Side-chain replacements in a minibinder against F420H(2)-dependent biliverdin reductase

The target is F420H(2)-dependent biliverdin reductase: MDAGEQHDADDEFVRFWQERRVCFLSTRRADGTPHLVPVGVTYDHATRNARVITSRDTAKARNVRRAAGAVVAVGQVDGRRWSTLEGVATVRDDAGAVRDAETRYAARYRQPRANPERVVIEIDVRRFLGTVRPSERRPGA

The starting minibinder: GFQGFTFDDPEDLLMFADVFLEDLRKSGVEVEENKRELKEFALEVLRKYFGNDPELLREILKIF

Backbone model:
């Protein structure tokens, strides 16, 4: 694959994750069963970080916080196009991380309400699945 | 059962409604009945799960 084809694949993948679309987040309940609910996702391919904003005491936040190294996935589908990001999540509540996530969320979706309980689920993305996938090489920051 | 399944954060409800209404517009099937049904769904979720919060009500109504 030459550089032009890599660029096109990465552009399509990044664009897919910028389009306004409801995504899903999979987390694991305490009893090991899946929790799968609609969320907004923002994804930064340069750092391979995905973000889900939520509130401190939501089920998704509790599920991620329950164990170190929580394995999660986020996904979206549009006809033949689909993409899943799999990775390891943490919950962050520091003001900088929350404000950054809110700014990114507003760019994709809408300005979120003021919420003093807001936290961000940050996902270190390790695997890509779908008909829309990045090239095998990491893009420059 | 599934009876308790809903959005566990009001921001997710607002995002879902806003995005879904836009999808209805783009697909050409936004008739008043589909819009009304989505609005009633959002209002029911607000009442049942978010305490009929007046700020959240305002945000829902702004979408529609």
């Amino acid at each position: 694959m030459d550089a032009g084809e890599q660029h096109d694949a990465d552009d399509e993948f990044v664009r897919f994750w910028q389009e306004r679309r409801v995504c899903f987040l999979s987390t694991r309940r305490a009893d090991g069963t899946p929790h799968l609910v609609p969320v907004g996702v923002t994804y930064d391919h340069a750092t391979r970080n995905a973000r889900v904003i939520t509130s401190r005491d939501t089920a998704k936040a509790r599920n991620v916080r329950r164990a170190a190294g929580a394995v999660v996935a986020v996904g979206q589908v549009d006809g033949r196009r689909w993409s899943t990001l799999e990775g390891v999540a943490t919950v962050r509540d520091d003001a900088g991380a929350v404000r950054d996530a809110e700014t990114r969320y507003a760019a994709r979706y809408r300005q979120p309400r003021a919420n003093p309980e807001r936290v961000v689920i940050e996902i270190d993305v390790r695997r890509f699945l779908g008909t829309v996938r990045p090239s095998e090489r990491r893009p420059g920051a | 059962g599934f009876q308790g399944f809903t959005f566990d954060d009001p921001e997710d409800l607002l995002m879902f409604a806003d995005v879904f209404l836009e999808d209805l517009r783009k697909s050409g099937v936004e008739v008043e009945e589909n819009k009304r049904e989505l609005k009633e769904f959002a209002l029911e979720v607000l009442r049942k799960y978010f305490g009929n919060d007046p700020e959240l009500l305002r945000e829902i109504l702004k979408i529609f």

All structures and binding effects here are computed predictions, not measurements.

The starting binder is our initial reference, the best design so far, which each new one is built on and compared with. Y49D replaces a tyrosine in binder helix 2 that has no steady contact with the target. Predicted binding is stronger, and this design becomes the reference. Asp49 makes no lasting contact either, so the contacts do not explain the gain.

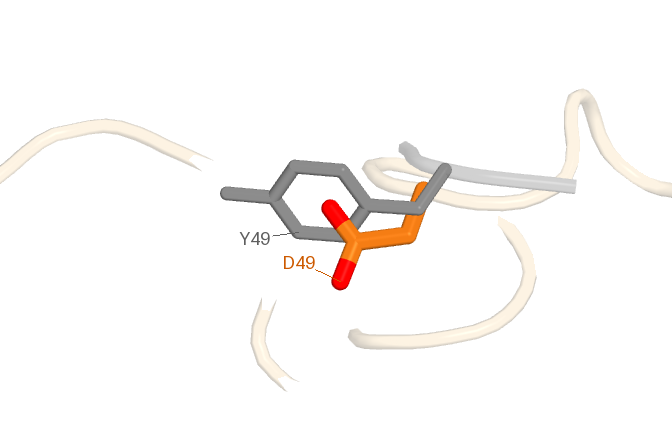
Y49D, with the old side chain gray and the new one orange; target residues, blue when drawn, are too distant to appear. Dashes in these pictures mark polar contacts in a single prediction; a bond that most other predictions lack is treated as absent in the text.

L56E puts an acid in helix 3, where Leu56 only grazes the target's Arg113. The design is predicted to bind more weakly and is set aside. That is despite Glu56 lying against Arg113 and forming a salt bridge with it. An ion pair here may not repay the cost of crowding another acid beside the binder's Glu55 and Glu59.

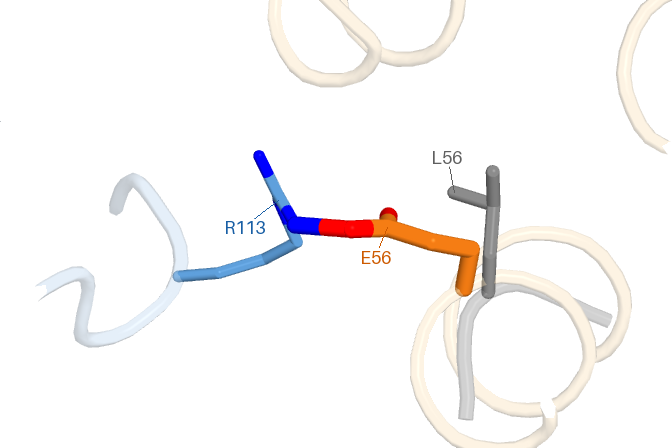
L56E beside target Arg113.

M15I, V19W and E55Y come together. In helix 1, Met15 sits among the target's Val22, Val39, Tyr105 and Tyr109, and Val19 rests on target Arg20, Arg21, Val22 and Tyr109; Glu55, in helix 3, brushes target Arg113. Predicted binding is far weaker, and the reference stands. Tyr55 leans on Arg113, but Ile15 loses Val39, Trp19 loses Arg20 and Tyr109, and salt bridges to target Arg20 and Arg110 break. Helix 1 probably seats less well, though no single replacement can be blamed.

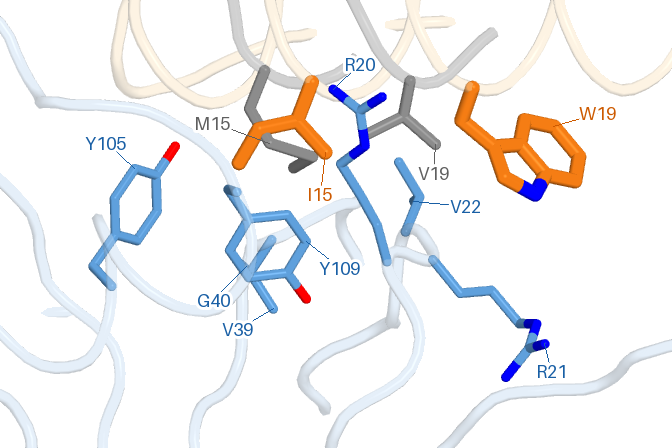
M15I and V19W with target Arg20, Arg21, Val22, Val39, Gly40, Tyr105 and Tyr109.

R25K exchanges one base for another at a helix 1 position with no persistent target contact. The replacement is predicted to be harmless but brings no clear gain, and it is not kept. Lys25 also stays clear of the target, so keeping the charge presumably leaves little to change.

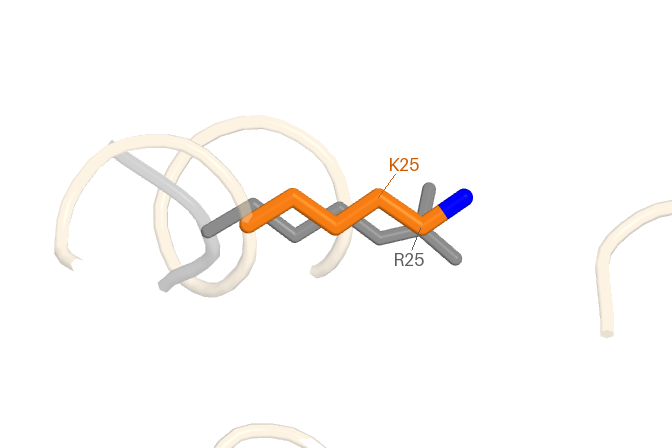
R25K, with no target residue near enough to draw.

The next design combines D9A, E22K and E59I. Asp9, in the loop before helix 1, hydrogen-bonds to the target's Thr54 and Ser55, while Glu22 and Glu59 pair with target Arg20 and Arg110, respectively. The set is predicted to be very harmful and is dropped. Ala9 only skims target Thr58 and Lys60, Lys22 brings positive charge up against Arg20, and Ile59 touches target Arg113 but cannot form a salt bridge. Each replacement removes a polar interaction, so all may share the cost.

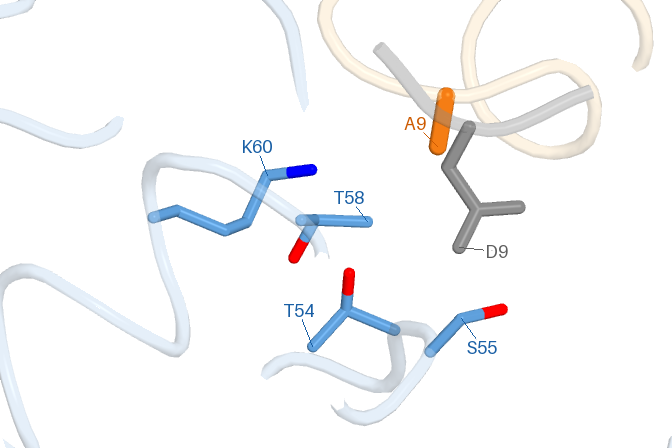
D9A with target Thr54, Ser55, Thr58 and Lys60.

F7Q, L14I and E55R alter the loop's Phe7, which lies on target Pro38, along with Leu14, which rests against target Arg113, and Glu55, which just reaches that arginine. This design is predicted to bind much more weakly, leaving the reference unchanged. Gln7 and Arg55 find no steady partner, Ile14 moves onto target Arg110, and the binder's Glu11 loses its salt bridge to that residue. Losing the aromatic contact with proline could matter, but its share cannot be separated from the rest.

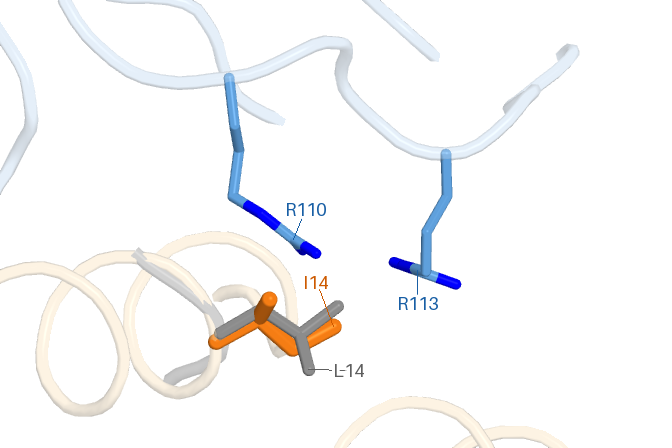
L14I with target Arg110 and Arg113.

F16P replaces a helix 1 phenylalanine that contacts the target's Val22. Predicted binding is much weaker, so Phe16 stays. The binder shifts on the target: Pro16 meets target Pro38, which the binder's Phe7 leaves, and the loop's hydrogen bonds rearrange. Proline lacks the backbone NH needed for helical hydrogen bonding, so a distorted helix 1 is a likely cause.

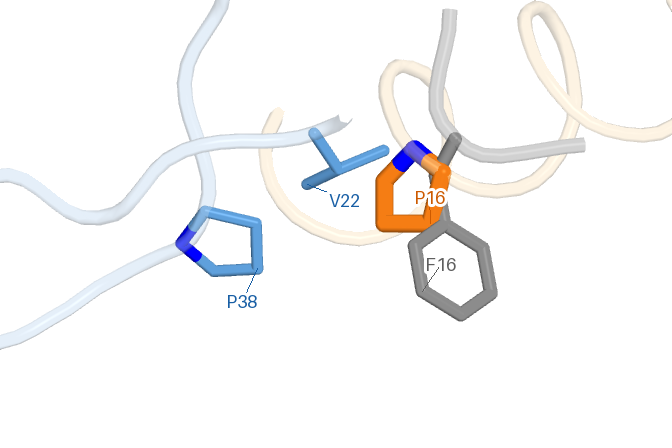
F16P with target Val22 and Pro38.

L14W, on its own, enlarges the leucine lying against target Arg113. The replacement is predicted to be harmful and is not carried forward. Trp14 still contacts Arg113, but the salt bridge from binder Glu11 to target Arg110 disappears, as it does in the design containing Ile14. Leucine's shape may be what lets the surrounding charged side chains pair up.

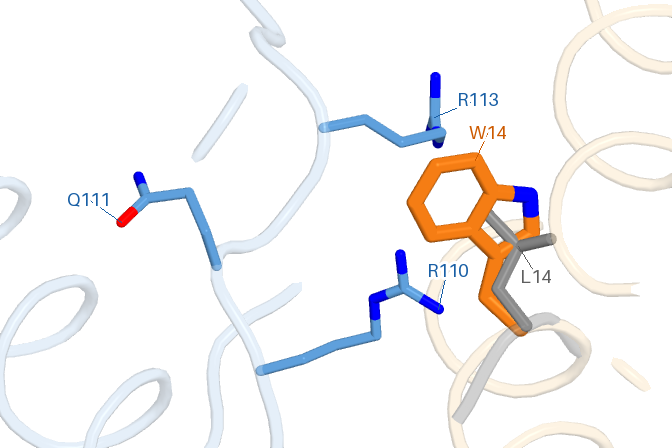
L14W with target Arg110, Gln111 and Arg113.

V19A trims the valine that touches the target's Arg20, Arg21, Val22 and Tyr109. Predicted binding is about the same, and the reference keeps valine. Ala19 holds on to Arg21 and Val22, while the binder's Met15 gains target Gly40 and its Glu22 trades the salt bridge with Arg20 for simple packing. Valine's extra contacts seem either to add little or to be offset by these adjustments.

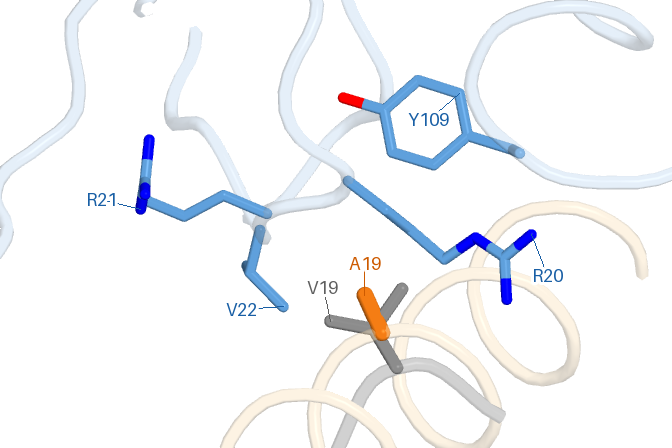
V19A with target Arg20, Arg21, Val22 and Tyr109.

F2Y, L24I and L56V are conservative replacements made together. Phe2 and Leu24 have no regular target contact, and Leu56 grazes target Arg113. The design is predicted to bind more tightly, and all three join Asp49 in the new reference. Tyr2 just reaches target Arg29, Ile24 stays off the target, and Val56 still only grazes Arg113. The binder's Asp8, however, settles against target Ala59 and Lys60, gaining a hydrogen bond to the Lys60 backbone. The benefit may be indirect, and it cannot be assigned to one replacement.

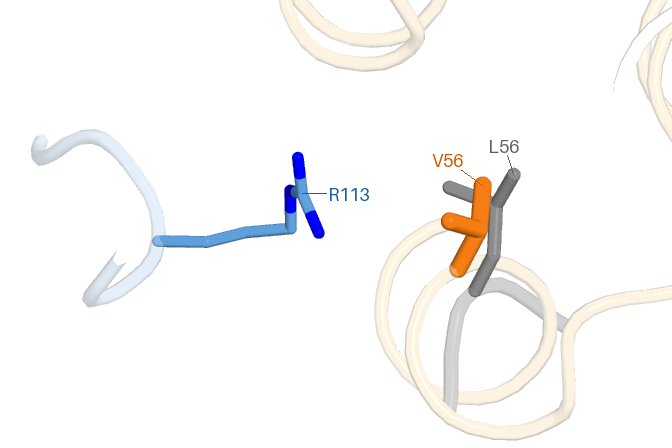
L56V beside target Arg113.

D8R reverses a charge in the loop. Asp8 nestles against the target's His35, Thr58, Ala59 and Lys60, hydrogen-bonds to the backbone of Ala59 and Lys60, and forms a salt bridge with Lys60. Predicted binding falls far below that of the reference, which is retained. Arg8 manages only a glancing contact with Thr58, and the neighbouring binder residue Asp9 lets go of target Thr54 and Thr58. A long cation is probably a poor match for a site that offers backbone groups and a lysine to a short carboxylate.

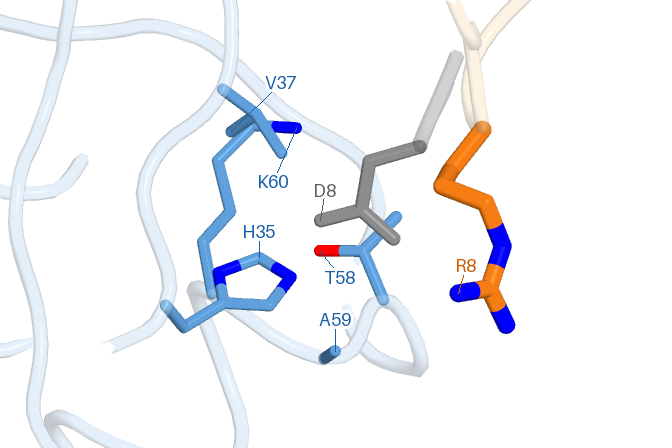
D8R with target His35, Val37, Thr58, Ala59 and Lys60.

D9T puts threonine in place of the aspartate that hydrogen-bonds to target Thr54 and Ser55 and touches Thr58. This is predicted to be very harmful, so Asp9 remains. Thr9 makes only faint contact with those residues, the hydrogen bonds are gone, and binder Asp8 loses its hold on target Ala59. A neutral, branched side chain with a hydroxyl apparently cannot stand in for the carboxylate.

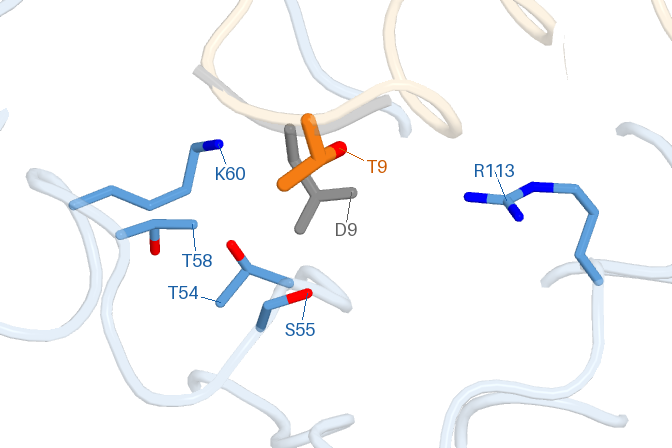
D9T with target Thr54, Ser55, Thr58, Lys60 and Arg113.

F20K introduces lysine in helix 1, where the reference has Phe20 lying against the target's Val22. Predicted binding is stronger, and Lys20 enters the reference. The lysine hardly reaches Val22, while the binder's Glu22 gains packing against target Arg20. The aromatic contact seems dispensable, and a polar, helix-friendly residue may suit this edge of the interface, but the contacts offer no firm explanation.

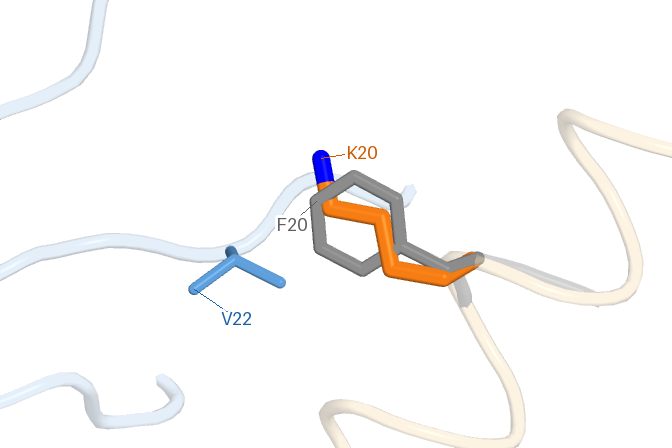
F20K beside target Val22.

D12Y replaces a helix 1 aspartate that touches target Val39 and forms a salt bridge with target Lys60. The design is predicted to bind far more weakly and is discarded. Tyr12 finds plenty to touch, contacting the target's Val39, Gly40 and Tyr105 and hydrogen-bonding to the backbone of its Ile53. Yet the salt bridge is gone, and binder Asp8 loses target His35 and Ala59. The new packing probably cannot make up for the lost charge and the disturbed loop.

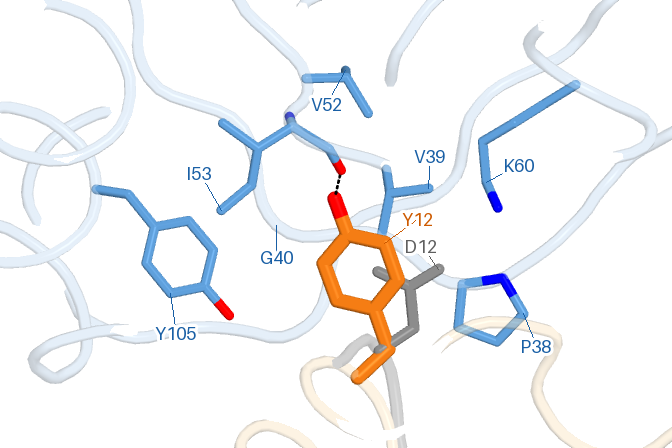
D12Y with target residues including Val39, Gly40, Ile53, Lys60 and Tyr105.

E11F changes the glutamate that forms salt bridges with the target's Arg110, Arg113 and Arg118, lies against its Pro112 and hydrogen-bonds to the Arg113 backbone. Predicted binding is much weaker, and Glu11 is retained. Phe11 rests on target Arg113 and Asn115 with none of those polar links, and the binder's Asp18 and Glu59 lose their salt bridges too. The arginine cluster appears to need a negative charge in its midst.

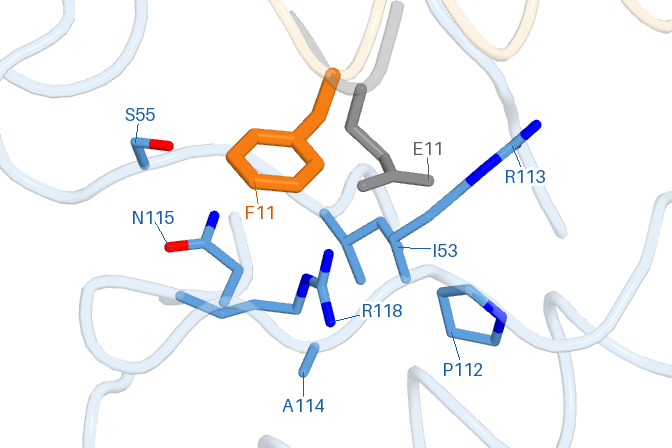
E11F with target residues including Pro112, Arg113, Asn115 and Arg118.

D9N, E11V and L14S jointly alter Asp9, bonded to target Thr54 and Ser55, Glu11, paired with the target's arginine cluster, and Leu14, resting on Arg113 of that cluster. The combination is predicted to be very harmful and is not adopted. The binder can no longer be placed reliably, so its new contacts cannot be described. The result is consistent with the single replacements at these positions, though it does not show what asparagine, valine or serine would do alone.

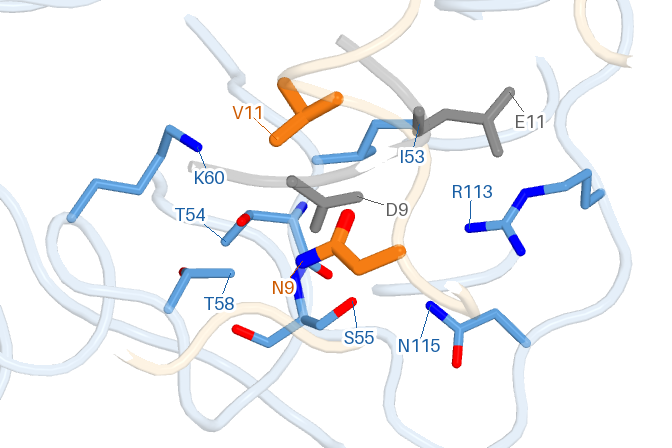
E11V and D9N, with the variant laid onto the earlier design's pose, near target residues including Thr54, Ser55, Thr58 and Arg113.

D8K puts lysine at the loop position where aspartate engages the target's His35, Thr58, Ala59 and Lys60. This design is predicted to bind far more weakly, and the reference holds. Lys8 touches Thr58 but comes close to the like charge of target Arg62, and binder Asp9 loses target Thr54 and Thr58. As with arginine, the likely trouble is a long positive side chain where a short acid secures the loop.

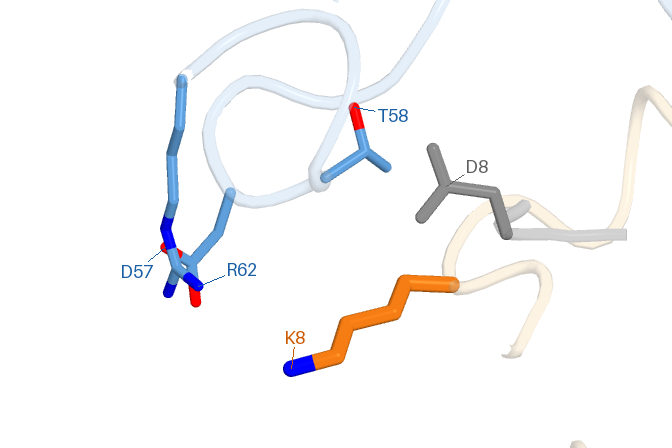
D8K, with the old binder laid onto the new pose, near target Asp57, Thr58 and Arg62.

K35E reverses a charge in helix 2, where Lys35 makes no sustained contact with the target. Predicted binding is essentially unchanged, and the replacement is left out. Glu35 finds no target partner either, which suggests that extra negative charge is not helpful in itself.

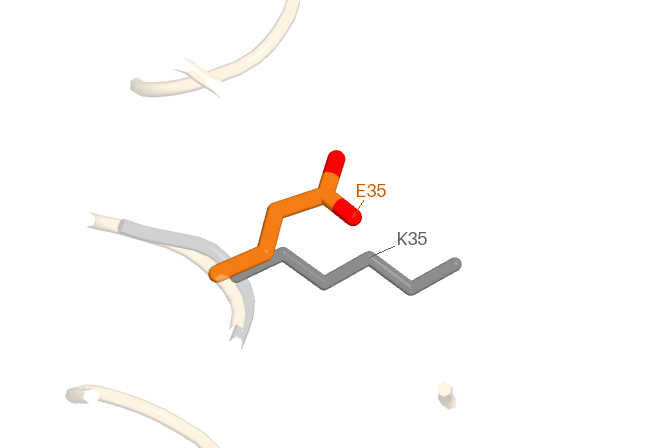
K35E, with no target residue close enough to show.

The best design overall carries F2Y, F20K, L24I, Y49D and L56V. Its interface is modelled with confidence, and it is predicted to bind far more tightly than the starting binder.

Its sequence: GYQGFTFDDPEDLLMFADVKLEDIRKSGVEVEENKRELKEFALEVLRKDFGNDPEVLREILKIF

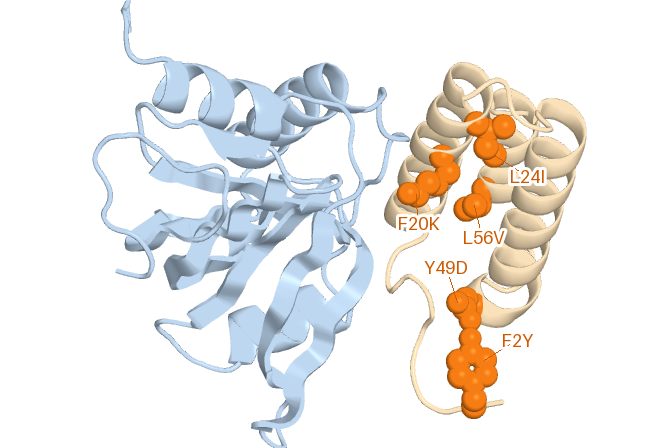
The whole final complex, with the target pale blue, the binder pale orange and the side chains that differ from the start as orange spheres.

For this target, the predictions favor precisely placed acids in the binder's loop and at the start of helix 1. Asp8 engages target Ala59 and Lys60, Asp9 hydrogen-bonds to target Thr54 and Ser55, Glu11 pairs with target Arg110, Arg113 and Arg118, and Asp12 also pairs with Lys60. Every single replacement tried at these binder positions greatly weakens predicted binding, even when it adds packing. Around them, the binder's Asp18 and Glu22 meet target Arg20, and its Glu55 and Glu59 meet target Arg113 and Arg110, though none of these outer acids is tested alone.

Between the charged sites, the favored design keeps a nonpolar surface: Phe7 on target Pro38, Leu14 on target Arg113, Met15 among target Val22, Val39, Tyr105 and Tyr109, and Phe16 on that same valine. Leucine is preferred to tryptophan at position 14, whereas the case for Phe7 and Met15 rests on combined replacements. Position 19 tolerates alanine, and position 20 does better with lysine than with phenylalanine.

The predictions argue against a base at binder position 8, threonine at 9, aromatic rings at 11 or 12, proline at 16 and glutamate at 56. They favor leaving the acidic core and helix 1 backbone intact and varying residues at the rim of the interface or beyond it, which is where all the predicted gains in this series arise.